# A helical minibinder at the surface of CheW

The target was the chemotaxis protein CheW from a Bacillota bacterium: MDITDIVKQPNGAEEDEEQVQQITFLVDTEEYGVDALQVKEIIRYLPSVKVPNAPEPILGVINFRGEVIPVVDLRRTFGLSPLQIDEFTVIVIAETEGKIFGMAVDRILDMVNVPLSKLNENSGTITKDDRKHLKTMVKINGRLILILDLNKLIAFDTDDLKSLENK

The starting design was a 65-residue minibinder: MKKLSKKEILKILDESKKQFEKLYEEFQEAYGDGATSEQRRAYLAFKIMIIITYHQLIYQLKENQ

In silico complex, binder last:
């Protein structure tokens, strides 16, 4: 038995298959996931500053450790009922294609391992307009997790939004 | 889960918040921009555990209302 095999068997996943960690969170009633490598930070909700003429899914901007970043409301993005800010609300700070942004979500749930093969399955089953920002759907430990494609999620120029808040 | 007074729950929530901020400071002091992917994922996993614990305490507070 290879020592590597022992380290790779923490949660009943197939021993020889590469695992990709997903950070999961709740939006409305569904569990969503993003690649943990794309996540920079998780913070408690901070009220965003409204930006005039910002794209529809943008709640506003926040100052995150000296950097002005946009905050996307995932409920608004998915056409769901408005996010109700409470003690569970968090902002997941992510980066994709050199763009840093926050995702306001109902609550953080877990960090799970997902086999790489499941992440690469055909996304053709995710064709509904309200699900166009998904990479795929996976079932892990009896849970359905909707894997986000962050590149599809953001369609705005974060640099322009930062310039509006810079004094 | 142990029933606590409102005052005790608020104290625990404050301590958890301080732990949350301290964890970030320690991570930045130890690794800064040089953190490996493994170190960053471990930090996030521990932070998630703290957040879940904090949410449990908030739920208990609401249950005592």
């Amino acid at each position: 038995m290879d020592i590597t095999d022992i380290v790779k068997q923490p949660n009943g996943a197939e021993e020889d298959e590469e695992q990709v960690q997903q950070i999961t969170f709740l939006v409305d009633t569904e569990e969503y996931g993003v690649d943990a490598l794309q996540v920079k930070e998780i913070i408690r909700y901070l009220p965003s500053v409204k930006v005039p003429n910002a794209p529809e899914p943008i709640l506003g901007v926040i100052n995150f450790r000296g950097e002005v970043i946009p905050v996307v409301d995932l409920r608004r993005t998915f056409g769901l009922s408005p996010l109700q800010i409470d003690e569970f609300t968090v902002i997941v700070i992510a980066e994709t294609e050199g763009k840093i942004f926050g995702m306001a979500v109902d609550r953080i749930l877990d960090m799970v391992n997902v086999p790489l093969s499941k992440l690469n399955e055909n996304s053709g089953t995710i064709t509904k307009d309200d699900r166009k920002h998904l990479k795929t759907m996976v079932k892990i430990n009896g849970r359905l997790i909707l894997i986000l494609d962050l590149n599809k999620l953001i369609a705005f120029d974060t640099d322009d939004l930062k310039s509006l808040e810079n004094k | 889960m142990k029933k606590l007074s409102k005052k005790e729950i608020l104290k625990i929530l404050d301590e958890s918040k301080k732990q949350f901020e301290k964890l970030y400071e320690e991570f930045q002091e130890a690794y800064g921009d040089g953190a490996t992917s493994e170190q960053r994922r471990a930090y996030l996993a521990f932070k998630i555990m703290i957040i879940i614990t904090y949410h449990q305490l908030i739920y208990q507070l609401k249950e005592n209302q």

Every structure and effect described here was predicted, and none was measured.

The site lay mostly on the target's strands, where hydrophobic Ile23, Ile42, Ile108 and Met111 were bordered by Glu41, Arg44 and loop residues Glu87 and Phe88. The binder's second helix ran across it, and the first reached target Arg65. Each candidate was built on the best design so far, called the reference, and compared with it.

## The second helix and its flank

I51W enlarged a second-helix residue that touched target Ile108. It made for an essentially unchanged binder in the prediction and was not kept. Tryptophan reached target Arg44 and Val90 instead, apparently trading one contact surface for another.

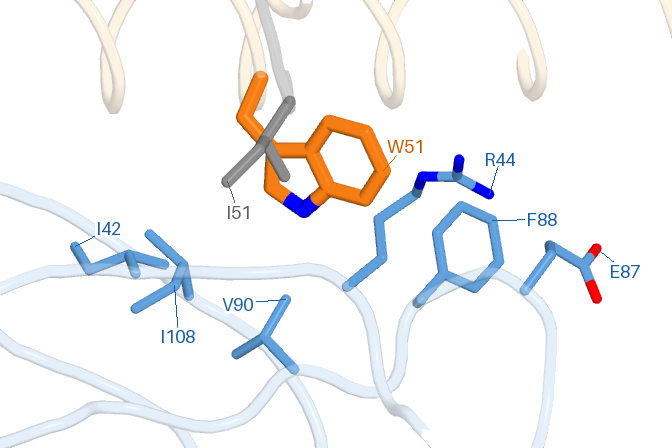
I51W near target Arg44, Val90 and Ile108, with the old side chain gray, the new orange and target residues blue. These views use one predicted model apiece and draw its polar contacts as dashes; the discussion ignores those that don't recur across predictions.

Y24T and K47E replaced the tyrosine against target Arg65 and a lysine that paired with target Glu41 and hydrogen-bonded to the Ile42 backbone. Here, predicted binding got worse. No reliable pose emerged; placing an acid beside Glu41 was a plausible cause.

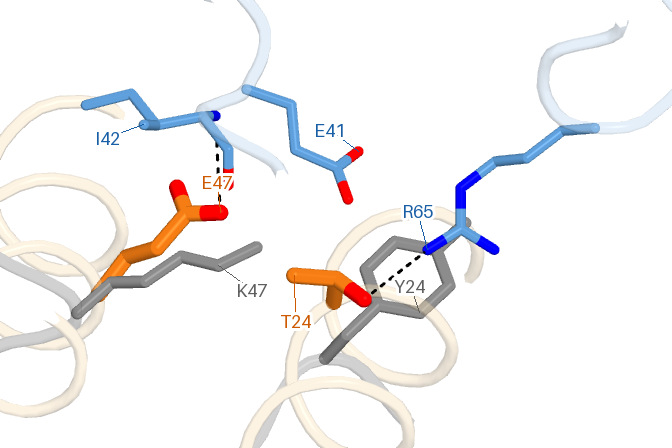
K47E and Y24T with target Glu41, Ile42 and Arg65.

R40G, I48L, I58L and K62E spanned the second helix. Arg40 grazed the target, Ile48 sat in its hydrophobic patch, Ile58 touched its Glu87 and Phe88, and Lys62 paired with that glutamate. All told, the variant was predicted to bind more weakly. Its placement was uncertain, and either charge reversal or a helix-loosening glycine could have contributed.

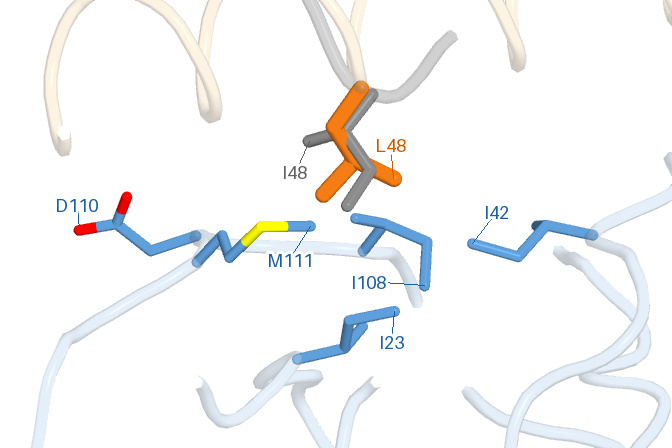
I48L among target Ile23, Ile42, Ile108 and Met111.

M49Q changed a residue without steady contacts, while I51L, Y54W and H55N changed those against target Ile108, Arg44 and Phe88, respectively. Swapping them in left an equally good predicted binder, and the reference stood. Leu51 added target Val90 and Asn55 bonded to the Ile108 backbone, but Trp54 lost contact, so gains and losses may have cancelled.

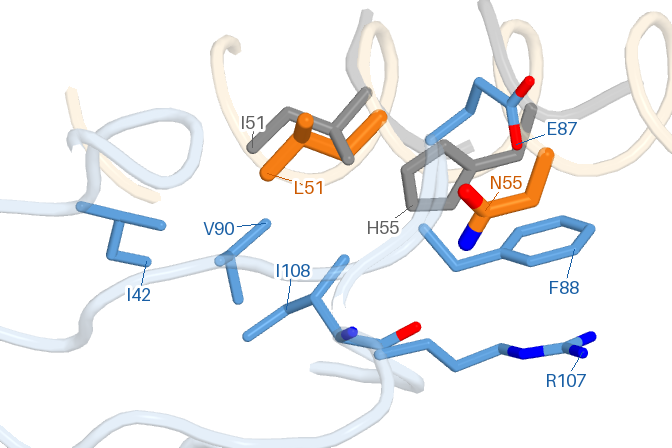
H55N and I51L near target Phe88, Val90 and Ile108.

Y24W, R40I, R41M and K47H included Arg41, which met target Gln21, Ala36 and Leu37, and the partners of target Arg65 and Glu41. Once they were in the sequence, predicted affinity was lower. No dependable pose remained, perhaps because mostly uncharged histidine could not replace lysine's salt bridge.

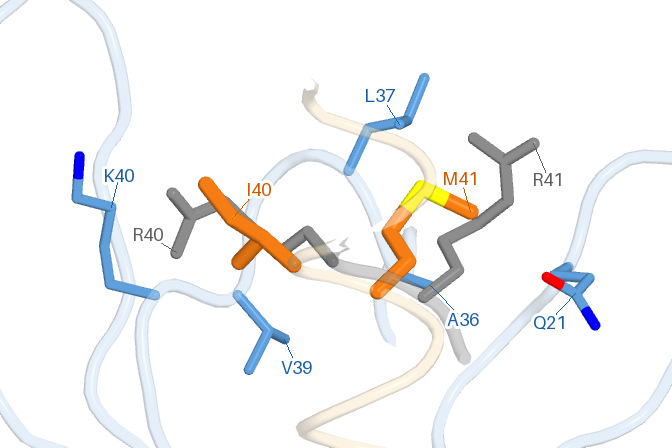
R41M and R40I overlaid on the reference pose, near target Gln21, Ala36 and Leu37.

## The first helix and the central strands

Y24F removed the hydroxyl from the ring against target Arg65. It was neutral for predicted binding and was set aside. Phenylalanine kept the contact, suggesting that the hydroxyl contributed little.

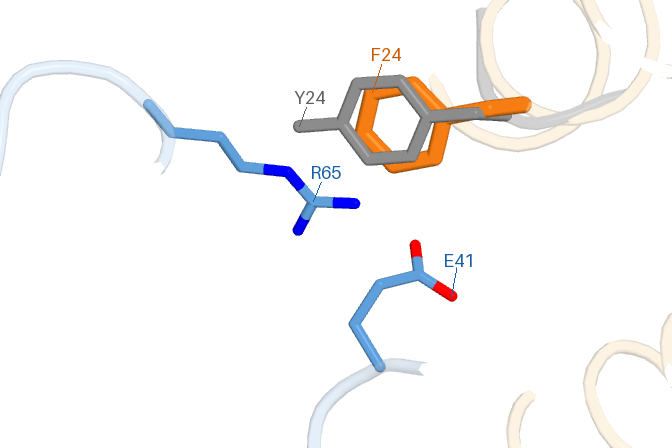
Y24F beside target Arg65.

K17M and I52Q altered residues that only brushed target Arg44 and Leu109, respectively. They made for a far better binder in the prediction and became part of the reference. Gln52 hydrogen-bonded to the backbone of target Ile108 and Leu109, as isoleucine's side chain cannot. Met17 had no steady partner, though the first helix gained contacts with target Arg44 and Glu87 while leaving Arg65. The new hydrogen bonds offered a likely explanation, but neither edit was tested alone.

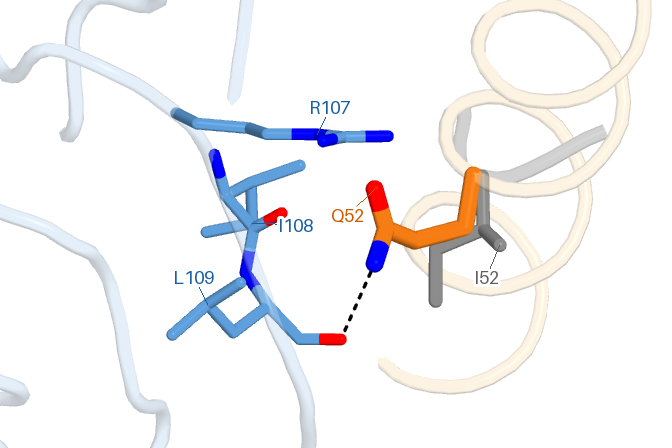
I52Q beside target Ile108 and Leu109.

R40M, Y43Q, K47D and H55A replaced an arginine near target Lys40, both partners of target Glu41, and the histidine on target Phe88. In this case, predicted binding got far worse. The complex could not be placed reliably, consistent with aspartate repelling Glu41.

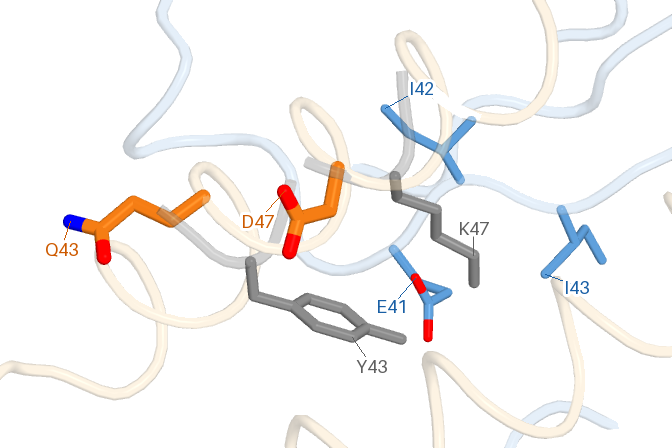
K47D and Y43Q overlaid on the reference pose, near target Glu41 and Ile42.

L13R and D14R changed two partners of target Arg44, alongside I48M and I51K over the hydrophobic patch. Altogether, the variant was predicted to bind far more weakly. No pose was trustworthy; arginines facing arginine and a lysine against nonpolar surface were both plausible liabilities.

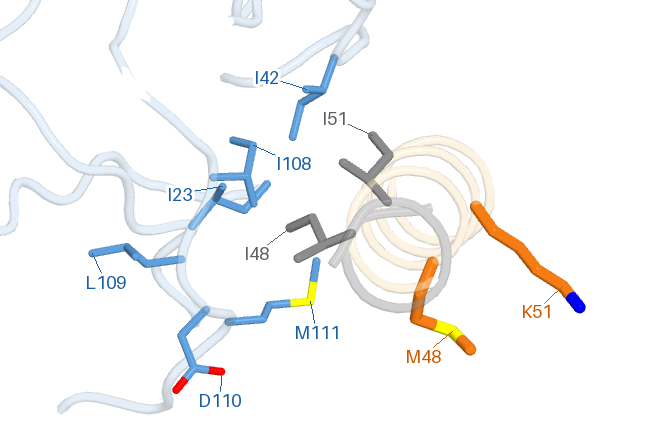
I48M and I51K near target Ile42, Ile108 and Met111.

I48Y replaced the isoleucine nestled among target Ile23, Ile42, Ile108, Asp110 and Met111. This single swap left a much weaker predicted binder. The pose became uncertain, suggesting too little room for an aromatic ring.

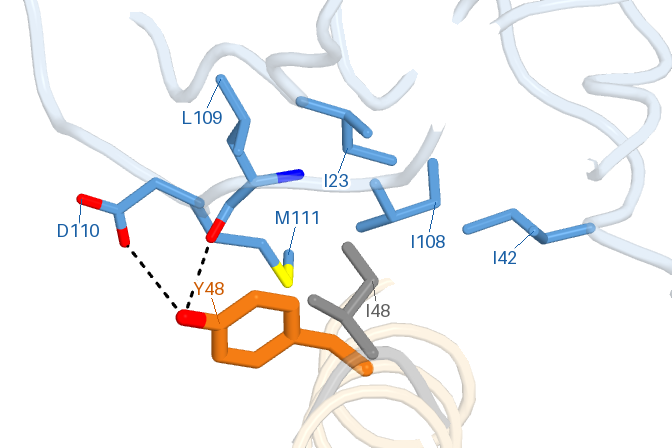
I48Y among target Ile23, Ile42, Ile108 and Met111.

## The two ends of the site

Y59E changed a tyrosine without steady contacts, and K62R the partner of target Glu87. With both in place, predicted affinity was about the same, and neither was retained. Arg62 preserved the salt bridge and Glu59 added one to target Arg107, but Gln52 lost its bond to target Ile108, possibly offsetting the gain.

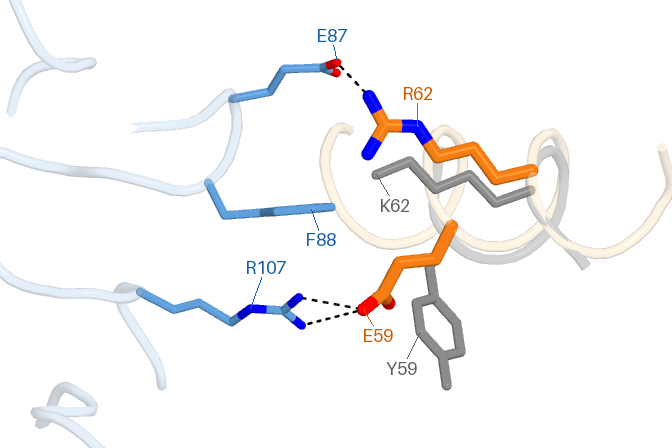
K62R and Y59E with target Glu87, Phe88 and Arg107.

R41K and H55W altered the residues on target Gln21 and Phe88, respectively. The pair was unfavorable for predicted binding. Lys41 kept the hydrogen bond to Gln21 but packed less, Trp55 spread onto target Val90, Arg107 and Ile108, and binder Lys6 lost its salt bridge to target Glu87. These contacts did not clearly explain the decline.

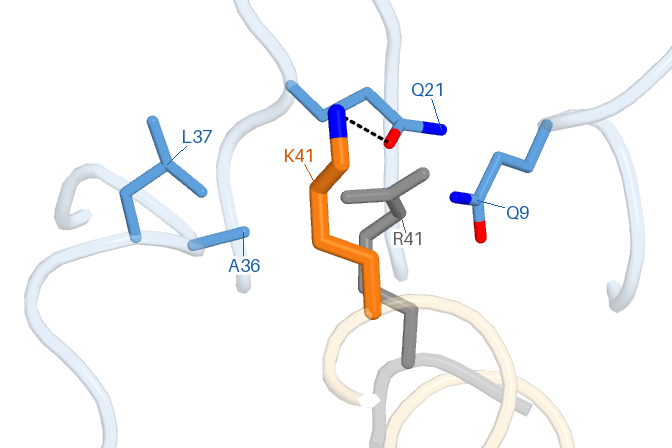
R41K near target Gln21, Ala36 and Leu37.

R41L, A45R, I48V and Y59E changed the partner of target Gln21, an alanine on target Met111, the central isoleucine and the unengaged tyrosine. They made for a better predicted binder and were carried forward. Leu41 reached Met111, Arg45 took over the hydrogen bond to Gln21, and Glu59 paired with target Arg107. Val48 touched fewer residues, and the first helix shifted its contacts. Nonpolar and polar roles may have been better distributed, though no edit could be credited individually.

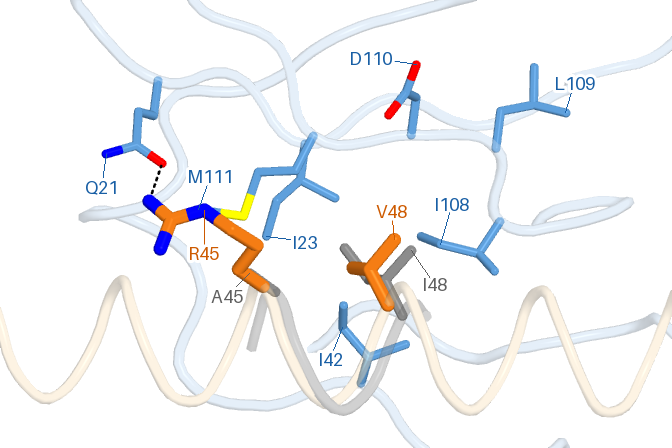
I48V and A45R with target Gln21, Ile108 and Met111.

S37D changed a serine on target Leu37, and H55N a histidine that now touched target Phe88 and bonded to the Glu87 backbone. With this pair, predicted binding got better, and the reference was updated. Asp37 stayed on Leu37, while Asn55 kept Phe88 and bonded to the target Ile108 backbone instead. That bond may have helped, although the earlier candidate containing Asn55 had shown no net gain.

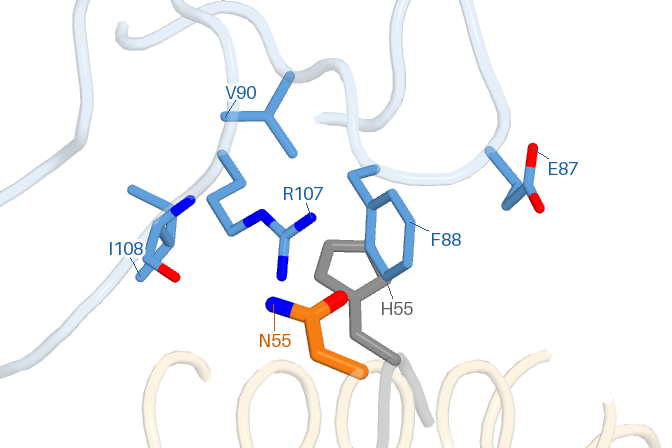
H55N near target Glu87, Phe88 and Ile108.

## The hydrophobic patch and its rim

I51N and K62S replaced the isoleucine on target Ile42 and Ile108 and the lysine paired with target Glu87. Overall, the variant was predicted to bind more weakly. Asn51 touched only Ile108 and Ser62 had no steady partner, so lost nonpolar packing, the lost salt bridge or both were probably responsible.

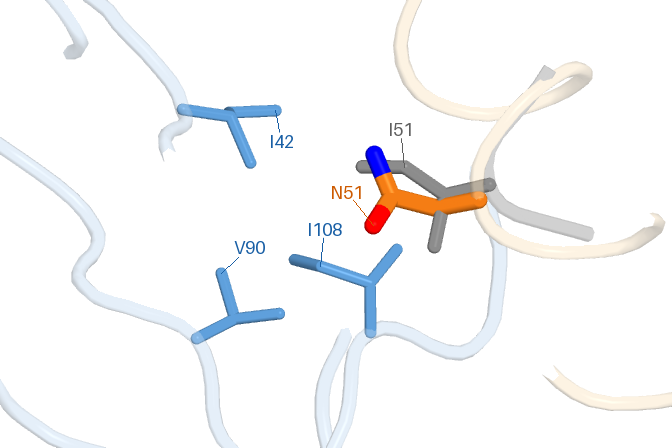
I51N near target Ile42 and Ile108.

I51L altered the same isoleucine on target Ile42 and Ile108. Swapping it in left a stronger predicted binder, which became the reference. Leucine touched only Ile108, and binder Val48 lost its own contact there, so the contacts did not explain the gain. Leucine's greater helix propensity might have contributed, although its earlier appearance among other edits had brought no net benefit.

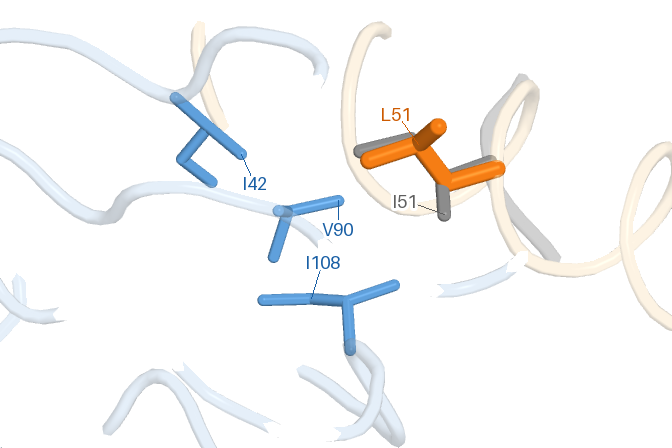
I51L near target Ile42 and Ile108.

D37K, L44V, R45Q and E59Q changed the residue on target Leu37, a leucine in the hydrophobic patch, and the partners of target Gln21 and Arg107. Once these were introduced, predicted affinity was lower. Val44 no longer reached target Ile42 or Met111, Gln45 lost the hydrogen bond, and Gln59 could not form the salt bridge. Any of these losses could have mattered.

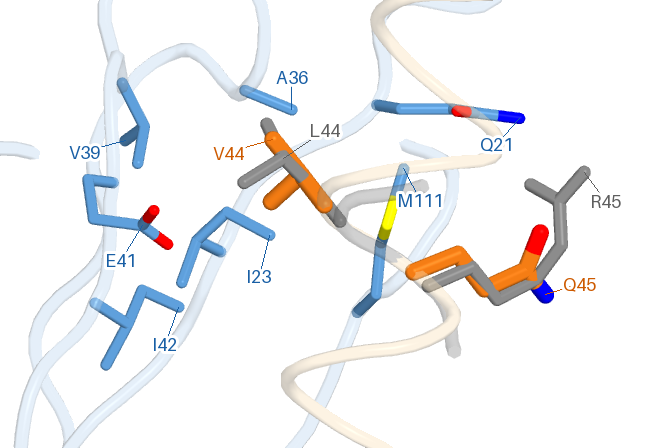
L44V and R45Q near target Gln21, Ile42 and Met111.

## What the target asks of a binder

The best design carried K17M, S37D, R41L, A45R, I48V, I51L, I52Q, H55N and Y59E, and was predicted to bind far better than the start: MKKLSKKEILKILDESMKQFEKLYEEFQEAYGDGATDEQRLAYLRFKVMILQTYNQLIEQLKENQ

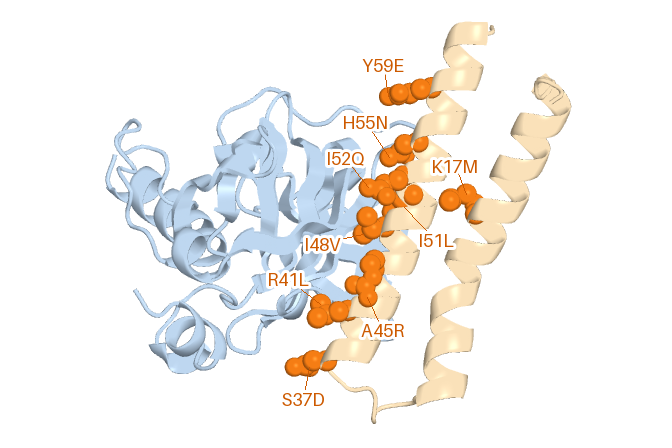
The final complex, with the target pale blue, the binder pale orange and changed side chains as orange spheres.

The predictions favored aliphatic side chains at binder positions 41, 44, 48 and 51, covering the target surface from Leu37 through Ile23 and Met111 to Ile108. Position 48 accepted valine or isoleucine, and leucine did best at 51. Beside this core, they favored amides at 52 and 55, able to hydrogen-bond to the backbone of target Leu109 and Ile108.

Around the rim, the favored design matched binder Tyr43 and Lys47 to target Glu41, Arg45 to target Gln21, Glu59 to target Arg107, and Lys62 to target Glu87. Binder Ile58 covered target Phe88, while Met17, Phe20 and Tyr24 rested on target Arg44, Ile43 and Arg65.

The clearest predicted liability was an aromatic ring at 48. On the less certain evidence of combined edits, the predictions also favored avoiding acids at 47, polar residues at 51, a shorter side chain at 44, loss of the positive charge at 62, and arginines facing target Arg44.